The target is a bacterial thioredoxin-like fold domain, and the binder is a small helical protein of 67 residues. Everything here is computed: the complexes are predicted structures, and each binding effect is inferred from them and the confidence in their interfaces, not measured at the bench.

Target sequence: MVEIKIFGKKNCAKCQTTKNKFHFFLKEWKVSDKVKVSFYDMDTVDGLAEGAFYGVGEVPTSILEKDGREEARWTGEVPKSEDFKKYLRERP

Starting binder sequence: MSEEEKELRKRVEKYLDALYLILEAAGENGEEVVKEFREKLKKEPPKKVKKEAREYVRRVMERARRS

The predicted pose of the binder on its target:
């Protein structure tokens, strides 16, 4: 199971771009049903506390996990689609 | 205790630290609450403690917001 956790804020343009980009390309590559995308709003109690749990120090931060194991992390940037695509093409 | 469990417990400690700051900002007694969950963390599974702490703080914040 591939999960993408996006830590961000509602008033953060890069954060919203990151979220939309993941959703767009997952749909484009027809893997939306195989990849879970979650947005954690760090202006909320839950999002801020989860950020501390994962050691998030700035937004946007995107964490890609396979079977609960962190495989990649992009901090303070909008990830390039080529960079996260390679984690979606690996066989189990 | 496994290495994975040690790391998870450290992450829950950081989670509890964040909850402490949130409670203090809301005018609640975060020190007493966090102390209680830190003691539970010594004896209970870390994921269970995290869930309980999250639920408690959520309810406290809901009360504070209704003013």
């Amino acid at each position: 199971m591939v999960e993408i956790k996006i830590f961000g804020k509602k008033n953060c343009a890069k954060c919203q771009t990151t979220k939309n980009k993941f959703h767009f390309f997952l749909k484009e590559w027809k893997v939306s049903d195989k990849v879970k995308v979650s947005f954690y709003d760090m202006d909320t109690v839950d999002g801020l506390a989860e950020g501390a749990f994962y050691g998030v120090g700035e937004v946007p931060t995107s964490i890609l996990e396979k079977d609960g194991r962190e495989e990649a992390r992009w901090t303070g940037e909008v990830p390039k689609s080529e960079d996260f695509k390679k984690y979606l093409r690996e066989r189990p | 205790m496994s290495e994975e469990e040690k790391e998870l417990r450290k992450r829950v400690e950081k989670y509890l630290d964040a909850l402490y700051l949130i409670l203090e900002a809301a005018g609640e007694n975060g020190e007493e609450v966090v102390k209680e969950f830190r003691e539970k963390l010594k004896k209970e599974p870390p994921k269970k403690v995290k869930k309980e702490a999250r639920e408690y703080v959520r309810r406290v914040m809901e009360r504070a917001r209704r003013s």

How does the starting design sit? It lays helices 1 and 3 against a helical stretch of the target running from Val45 to Phe53. In the model, helix 1 supplies most of the greasy contact. Binder Leu8, Arg11 and Tyr15 gather around target Phe53, Tyr15 also reaches Ala49 and Glu50, Ala18 and Leu19 rest on Ala49, and Ile22 touches Val45 and Leu48. Helix 3 brings positive charge: Lys50 pairs with target Glu50 and also lies against Phe53, while Arg54 and Arg58 both pair with Asp46. Met61 covers Val45. Helix 2 stands away from the target. Each mutant below starts from the running best, which at first is this design.

Mutant 1: Leu8 and Tyr15

Problem: On binder helix 1, what happens when Leu8 to Asn and Tyr15 to Phe are made together?

Solution: The pair is predicted to be strongly deleterious, and the running best stays as it is. Leu8 and Tyr15 both sit against target Phe53, with Tyr15 also meeting Ala49 and Glu50. In the mutant, neither new side chain is placed with confidence. A likely reason is that polar Asn suits the greasy Phe53 poorly, though the pair cannot be separated.

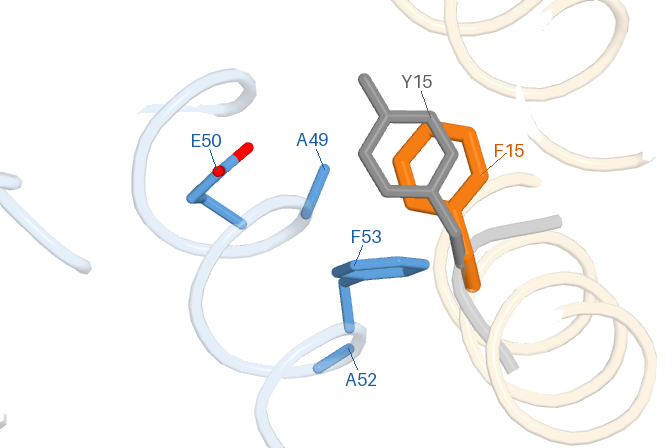
Tyr15 to Phe, with the old side chain in gray, the new one in orange and target residues Ala49, Glu50, Ala52 and Phe53 in blue. Each close-up shows one of several predicted models, with close polar atoms joined by dashes; only those that persist from model to model count as bonds in the text.

Mutant 2: Arg54

Problem: Arg54 lies on binder helix 3. Can a shorter, uncharged side chain stand in for it, as in Arg54 to Asn?

Solution: This single substitution is predicted to be strongly deleterious, so Arg54 stays. Arg54 forms a salt bridge with target Asp46, and the model offers no trustworthy placement for Asn54. Asn carries no charge, so the loss of that ionic pairing probably matters.

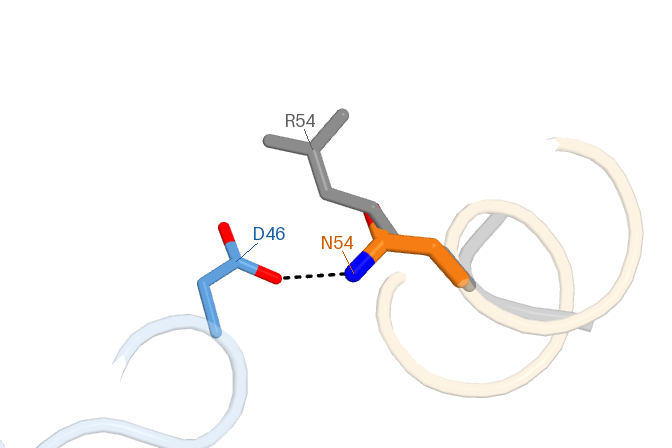
Arg54 to Asn beside target Asp46.

Mutant 3: Val12

Problem: Val12 is on helix 1. Does one more carbon help, as in Val12 to Ile?

Solution: Predicted to be neutral, the substitution is not carried forward. Val12 only grazes target Phe53, whereas Ile12 rests firmly against it. The larger side chain gains contact, yet the prediction does not improve, and the contacts don't say why.

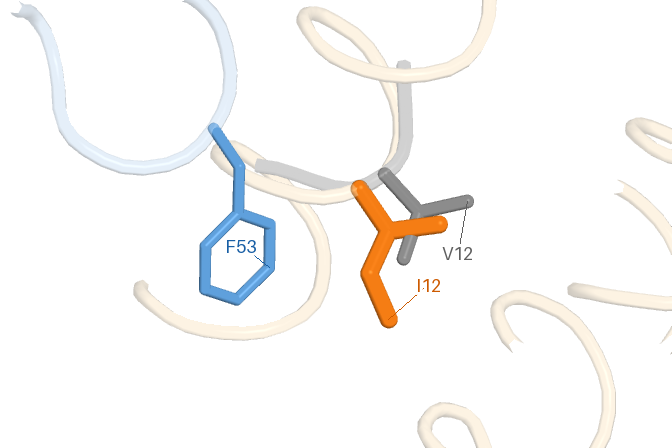
Val12 to Ile near target Phe53.

Mutant 4: Arg11 and Arg58

Problem: Two arginines change at once, Arg11 to Asn on helix 1 and Arg58 to Trp on helix 3. How does the binder fare?

Solution: The double mutant is predicted to be strongly deleterious, and both arginines remain. Arg11 lies along target Phe53, and Arg58 pairs with Asp46. Neither replacement has a reliable position in the model. Both substitutions remove positive charge beside an acidic target surface, which may be the cost, but the two effects are not isolated.

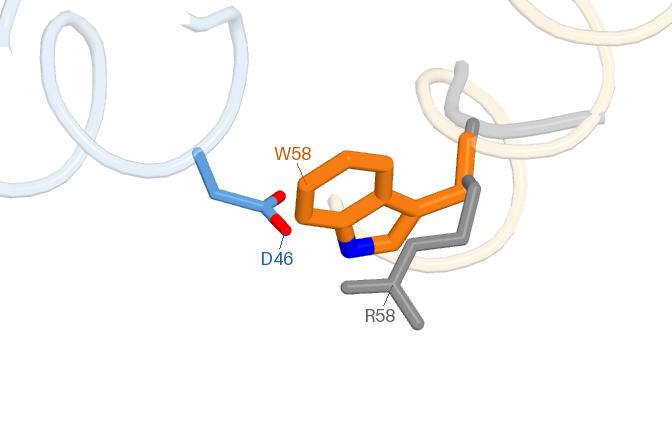
Arg58 to Trp, laid onto the earlier design's pose, with target Asp46.

Mutant 5: Leu19

Problem: What does helix 1 lose or gain when Leu19 to Ala trims a side chain down to a single methyl group?

Solution: On its own, this substitution is predicted to be strongly deleterious, and the running best keeps Leu19. That leucine rests on target Ala49, and confidence in the contact disappears with Ala19. The smaller side chain presumably leaves too little greasy surface to hold the helices together.

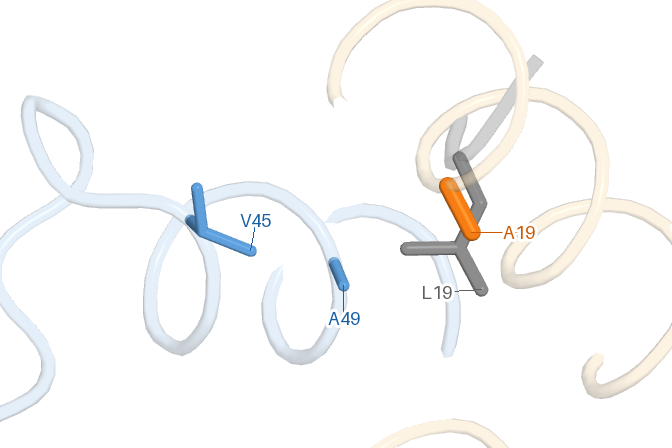
Leu19 to Ala near target Val45 and Ala49.

Mutant 6: Arg11 and Lys50

Problem: Arg11 to Lys on helix 1 keeps a positive charge, while Lys50 to Asn on helix 3 removes one. What is the combined effect?

Solution: Together they are predicted to be strongly deleterious, and neither is kept. Arg11 covers target Phe53; Lys50 touches the same ring and pairs with Glu50. The model fixes neither new side chain dependably. Losing the charge opposite Glu50 is a plausible cause, though Arg11 to Lys may contribute.

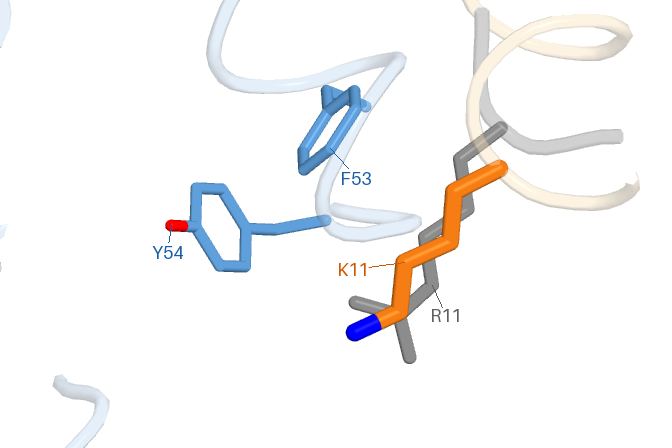
Arg11 to Lys near target Phe53 and Tyr54.

Mutant 7: Lys14 and Arg58

Problem: Lys14 to Arg on helix 1 preserves charge, and Arg58 to Glu on helix 3 reverses it. Does the interface tolerate the two together?

Solution: This mutant is predicted to be deleterious, plainly though not drastically, and the running best is unchanged. Lys14 makes only slight contact with target Ala52, while Arg58 pairs with Asp46. Both new contacts are too uncertain to read. Glu58 would bring a negative charge towards the acidic Asp46, and that repulsion is the simplest explanation.

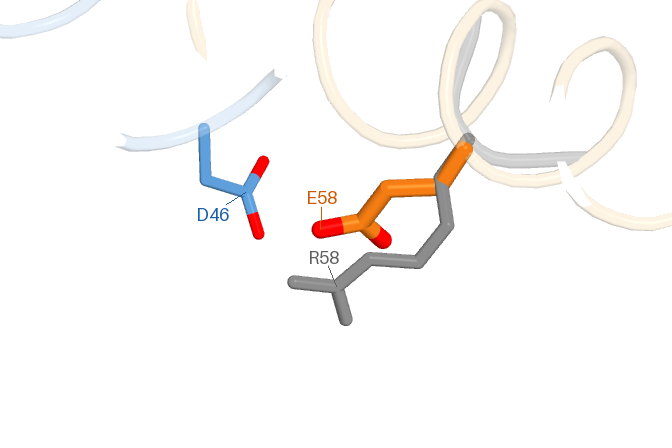
Arg58 to Glu, laid onto the earlier design's pose, with target Asp46.

Mutant 8: Ile22 and Lys50

Problem: Consider Ile22 to Thr on helix 1 alongside Lys50 to Arg on helix 3. Which way does the prediction move?

Solution: It moves sharply down: the pair is predicted to be strongly deleterious and is set aside. Ile22 nestles against target Val45 and Leu48, and Lys50 serves Glu50 and Phe53. Neither replacement settles into a dependable contact. Thr is smaller and more polar than Ile, so it probably suits this greasy patch less well, but the share owed to Arg50 is unknown.

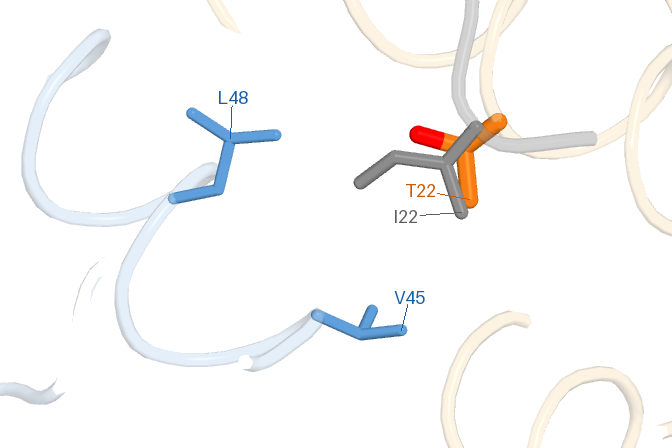
Ile22 to Thr, laid onto the earlier design's pose, with target Val45 and Leu48.

Mutant 9: Val12 and Ala18

Problem: Helix 1 takes two polar side chains, Val12 to Gln and Ala18 to Ser. Is there room for them?

Solution: The mutant is predicted to be strongly deleterious, so Val12 and Ala18 stay. Val12 lightly brushes target Phe53, and Ala18 sits on Ala49. After the change, neither contact can be trusted. Added polarity next to nonpolar target residues is a reasonable suspect, with the blame undivided between the two positions.

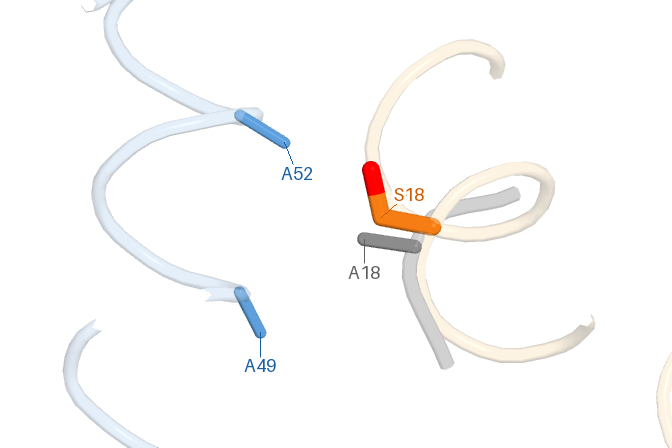
Ala18 to Ser, laid onto the earlier design's pose, with target Ala49 and Ala52.

Mutant 10: Arg11 and Lys50

Problem: Suppose Arg11 to Phe places an aromatic ring on helix 1 while Lys50 to Arg keeps the charge on helix 3. Does the trade pay?

Solution: No gain appears; the combination is predicted to be strongly deleterious and the running best stands. Arg11 and Lys50 both lie against target Phe53, and Lys50 also pairs with Glu50. Phe11 and Arg50 have no settled placement. Phe could in principle stack on a greasy surface, but it gives up the charge of Arg11, which may count near acidic residues.

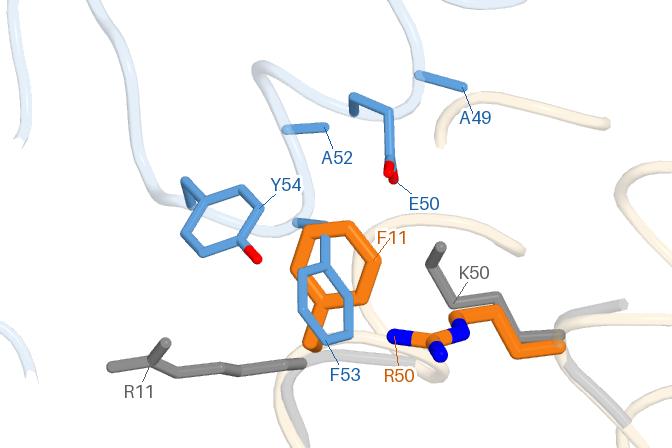
Arg11 to Phe and Lys50 to Arg, laid onto the earlier design's pose, with target Ala49, Glu50, Ala52, Phe53 and Tyr54.

Mutant 11: Val12 and Glu36

Problem: Val12 to Thr alters helix 1, and Glu36 to Gly alters helix 2, away from the target. What follows?

Solution: The pair is predicted to be beneficial, and both substitutions enter the running best. Thr12 grazes target Phe53 just as Val12 does, and position 36 has no lasting target contact before or after. The contacts therefore don't explain the gain, and nothing shows which substitution brings it.

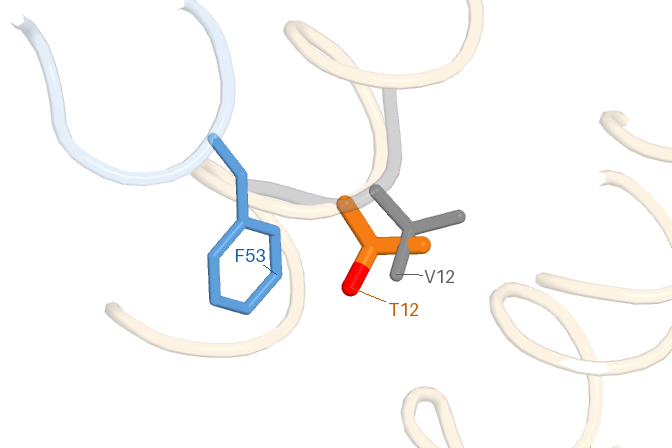
Val12 to Thr near target Phe53.

Mutant 12: Lys14 and Ala18

Problem: With Thr12 and Gly36 in place, helix 1 receives Lys14 to Arg and Ala18 to Gly. What is the result?

Solution: The two are predicted to be strongly deleterious, and neither is carried forward. Lys14 just meets target Ala52, while Ala18 rests on Ala49. Both contacts become unreadable. Gly lacks a side chain and tends to loosen a helix, which may be the larger problem, though Arg14 is not ruled out.

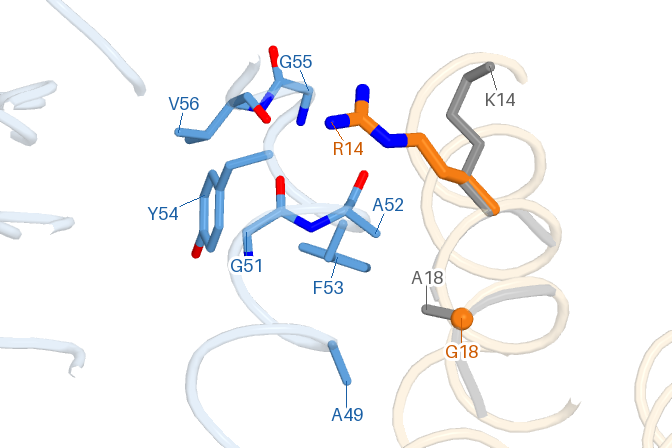
Lys14 to Arg and Ala18 to Gly, laid onto the earlier design's pose, with target residues from Ala49 to Val56.

Mutant 13: Tyr15 and Ala18

Problem: What if helix 1 swaps an aromatic ring for a charge, Tyr15 to Arg, and a small residue for a bulky one, Ala18 to Leu?

Solution: This too is predicted to be strongly deleterious, leaving the running best untouched. Tyr15 spans target Ala49, Glu50 and Phe53, and Ala18 sits on Ala49. Confidence fails at both positions. Leu18 may be too large for a spot that holds Ala, and Arg15 gives up the aromatic ring; the pair does not tell us which matters more.

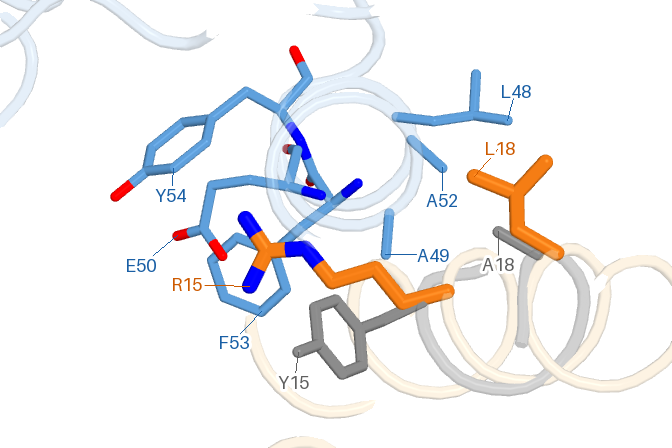
Tyr15 to Arg and Ala18 to Leu, laid onto the earlier design's pose, with target residues Leu48 to Tyr54.

Mutant 14: Lys14

Problem: Lys14 lies at the margin of helix 1's contact surface. How does Lys14 to Asn, shorter and uncharged, compare?

Solution: Alone, it is predicted to be beneficial, and Asn14 joins the running best. Lys14 and Asn14 make the same faint contact with target Ala52, so the contacts don't account for the improvement. They do suggest that this position has no need of a positive charge.

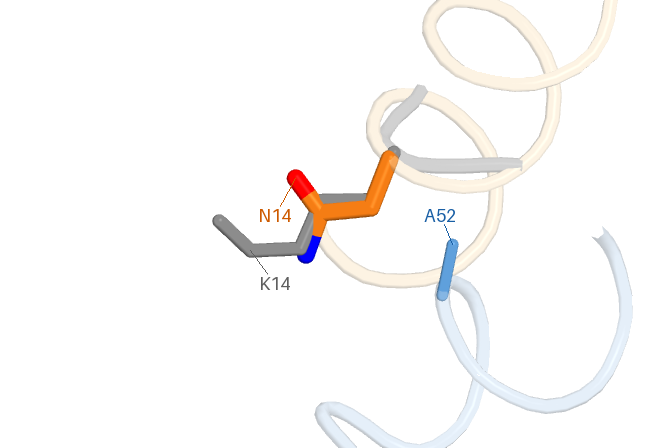
Lys14 to Asn near target Ala52.

Mutant 15: Tyr15 and Arg54

Problem: Two conservative changes arrive together, Tyr15 to Phe on helix 1 and Arg54 to Lys on helix 3. Do they pass unnoticed?

Solution: Far from it: the mutant is predicted to be strongly deleterious and is dropped. Phe15 keeps the contacts of Tyr15 with target Ala49, Glu50 and Phe53. Lys54, however, only skims Asp46 and Glu50, where Arg54 forms a salt bridge with Asp46. The weakened charge pairing may explain the loss, but the missing hydroxyl of Tyr15 could matter as well.

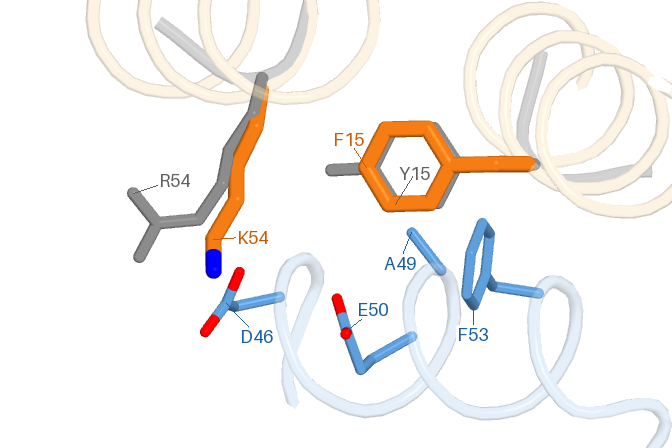
Tyr15 to Phe and Arg54 to Lys, with target Asp46, Ala49, Glu50 and Phe53.

Mutant 16: Asn14 and Tyr15

Problem: On helix 1, Asn14 to Tyr adds a ring and Tyr15 to Phe removes a hydroxyl. Does moving the hydroxyl one residue along work?

Solution: The prediction is strongly deleterious, so Asn14 and Tyr15 remain. Asn14 has only marginal contact with target Ala52, while Tyr15 covers Ala49, Glu50 and Phe53. Neither new ring is confidently located. Tyr14 may simply be too bulky at this edge, although Phe15 is a possible contributor.

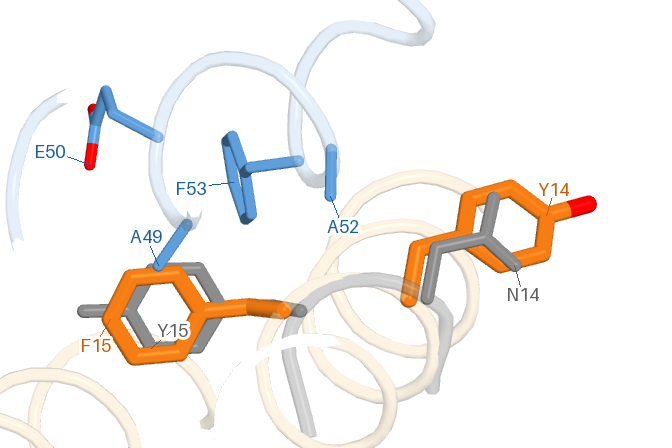
Tyr15 to Phe and Asn14 to Tyr, with target Ala49, Glu50, Ala52 and Phe53.

Mutant 17: Ala26 and Arg54

Problem: Ala26 to Phe enlarges the far end of helix 1, and Arg54 to Lys changes helix 3. Where does that leave the binder?

Solution: About where it was: the pair is predicted to be neutral and is not kept. Phe26 gains a passing contact with target Val45, where Ala26 has none, and Lys54 preserves the salt bridge with Asp46. Meanwhile Ala18 loses Ala49 and Ile22 loses Leu48. The gains and losses may offset each other.

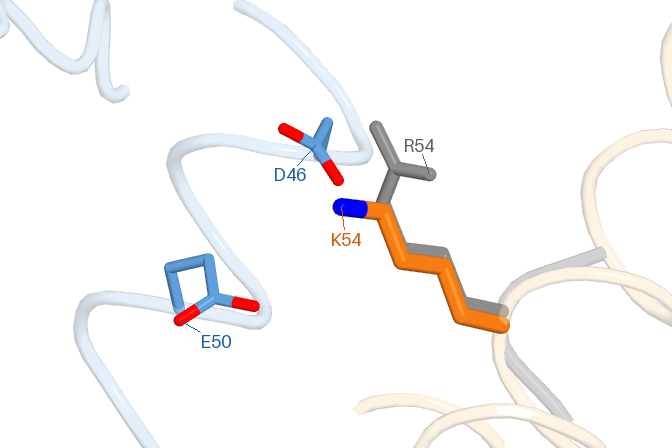
Arg54 to Lys with target Asp46 and Glu50.

Mutant 18: Glu4 and Leu8

Problem: Near the start of helix 1, Glu4 to Asp and Leu8 to Val each shorten a side chain while keeping its character. Is character enough?

Solution: Apparently not, since the mutant is predicted to be deleterious, and the running best keeps Glu4 and Leu8. Asp4 retains the salt bridge that Glu4 makes with target Arg69. Val8 merely brushes Phe53, where Leu8 sits firmly. The reduced greasy contact at position 8 is the likelier cause, though the pair leaves some doubt.

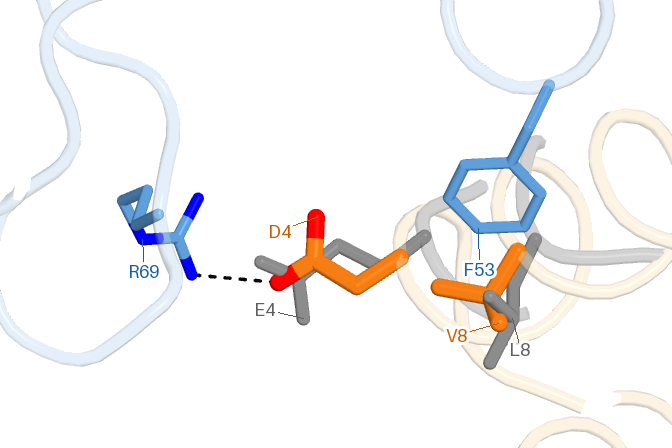
Glu4 to Asp and Leu8 to Val, with target Phe53 and Arg69.

Mutant 19: Arg54 and Val57

Problem: Helix 3 now receives Arg54 to Lys and Val57 to Leu. How do they act together?

Solution: They are predicted to be beneficial, and both join the running best. Lys54 forms its salt bridge with target Glu50 instead of Asp46, and Leu57 rests on Val45, which Val57 only grazes. Some helix 1 contacts fall away: Tyr15 with Glu50, Ala18 with Ala49, and Ile22 with Leu48. The extra greasy surface of Leu57 may outweigh them, but the credit belongs to the pair.

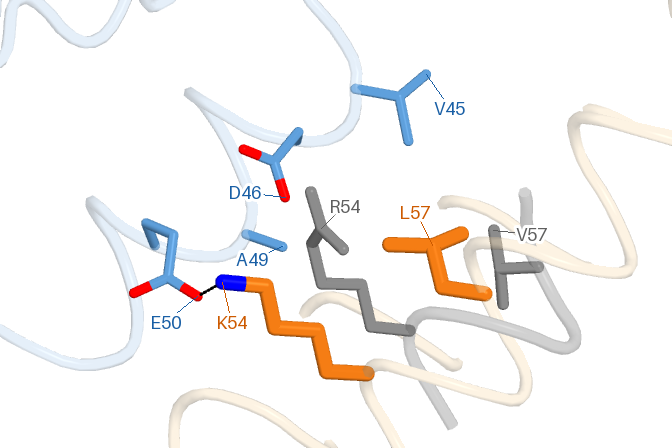
Arg54 to Lys and Val57 to Leu, with target Val45, Asp46, Ala49 and Glu50.

The overall best is this last running best, which carries Thr12, Asn14, Gly36, Lys54 and Leu57. It is predicted to be strongly beneficial relative to the start, with a confidently modelled interface.

Final binder sequence: MSEEEKELRKRTENYLDALYLILEAAGENGEEVVKGFREKLKKEPPKKVKKEAKEYLRRVMERARRS

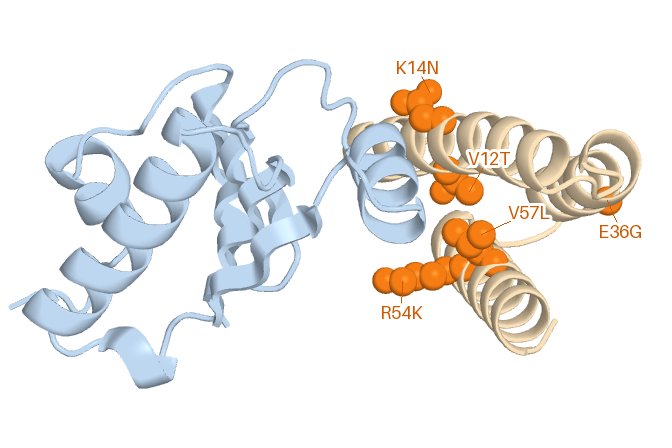
The whole final complex, with the target in pale blue, the binder in pale orange and the side chains that differ from the start as orange spheres.

What does this target want from a binder? The predictions favor a greasy strip facing target Val45, Ala49 and Phe53. Binder Leu8, Tyr15, Ile22, Leu57 and Met61 provide it in the final model. Leu19 deserves keeping as well, since trimming it alone is strongly deleterious. At position 15 the predictions favor Tyr, and every mutant with Phe or Arg there fares badly, though always with a second substitution. Ala18 looks best left small but not absent, because Ser, Gly and Leu all appear in failing pairs.

Around that strip, the predictions favor positive charge facing the acidic Asp46 and Glu50. Lys50 and Lys54 both pair with Glu50 in the final model. Position 54 accepts Lys in some settings, whereas uncharged Asn alone is strongly deleterious. Arg11 lies on Phe53 and Tyr54 and pairs with Glu70, despite the like charge of nearby Arg73; its replacements fail, but only in company. At the other end, Glu4 answers target Arg69.

The edges are more forgiving. Position 12 takes Ile without penalty, and Asn at position 14 helps. What the predictions advise against is shrinking the greasy contacts, placing polar groups among them, or removing positive charge opposite the acids. Where substitutions come in pairs, these remain likely lessons rather than settled ones.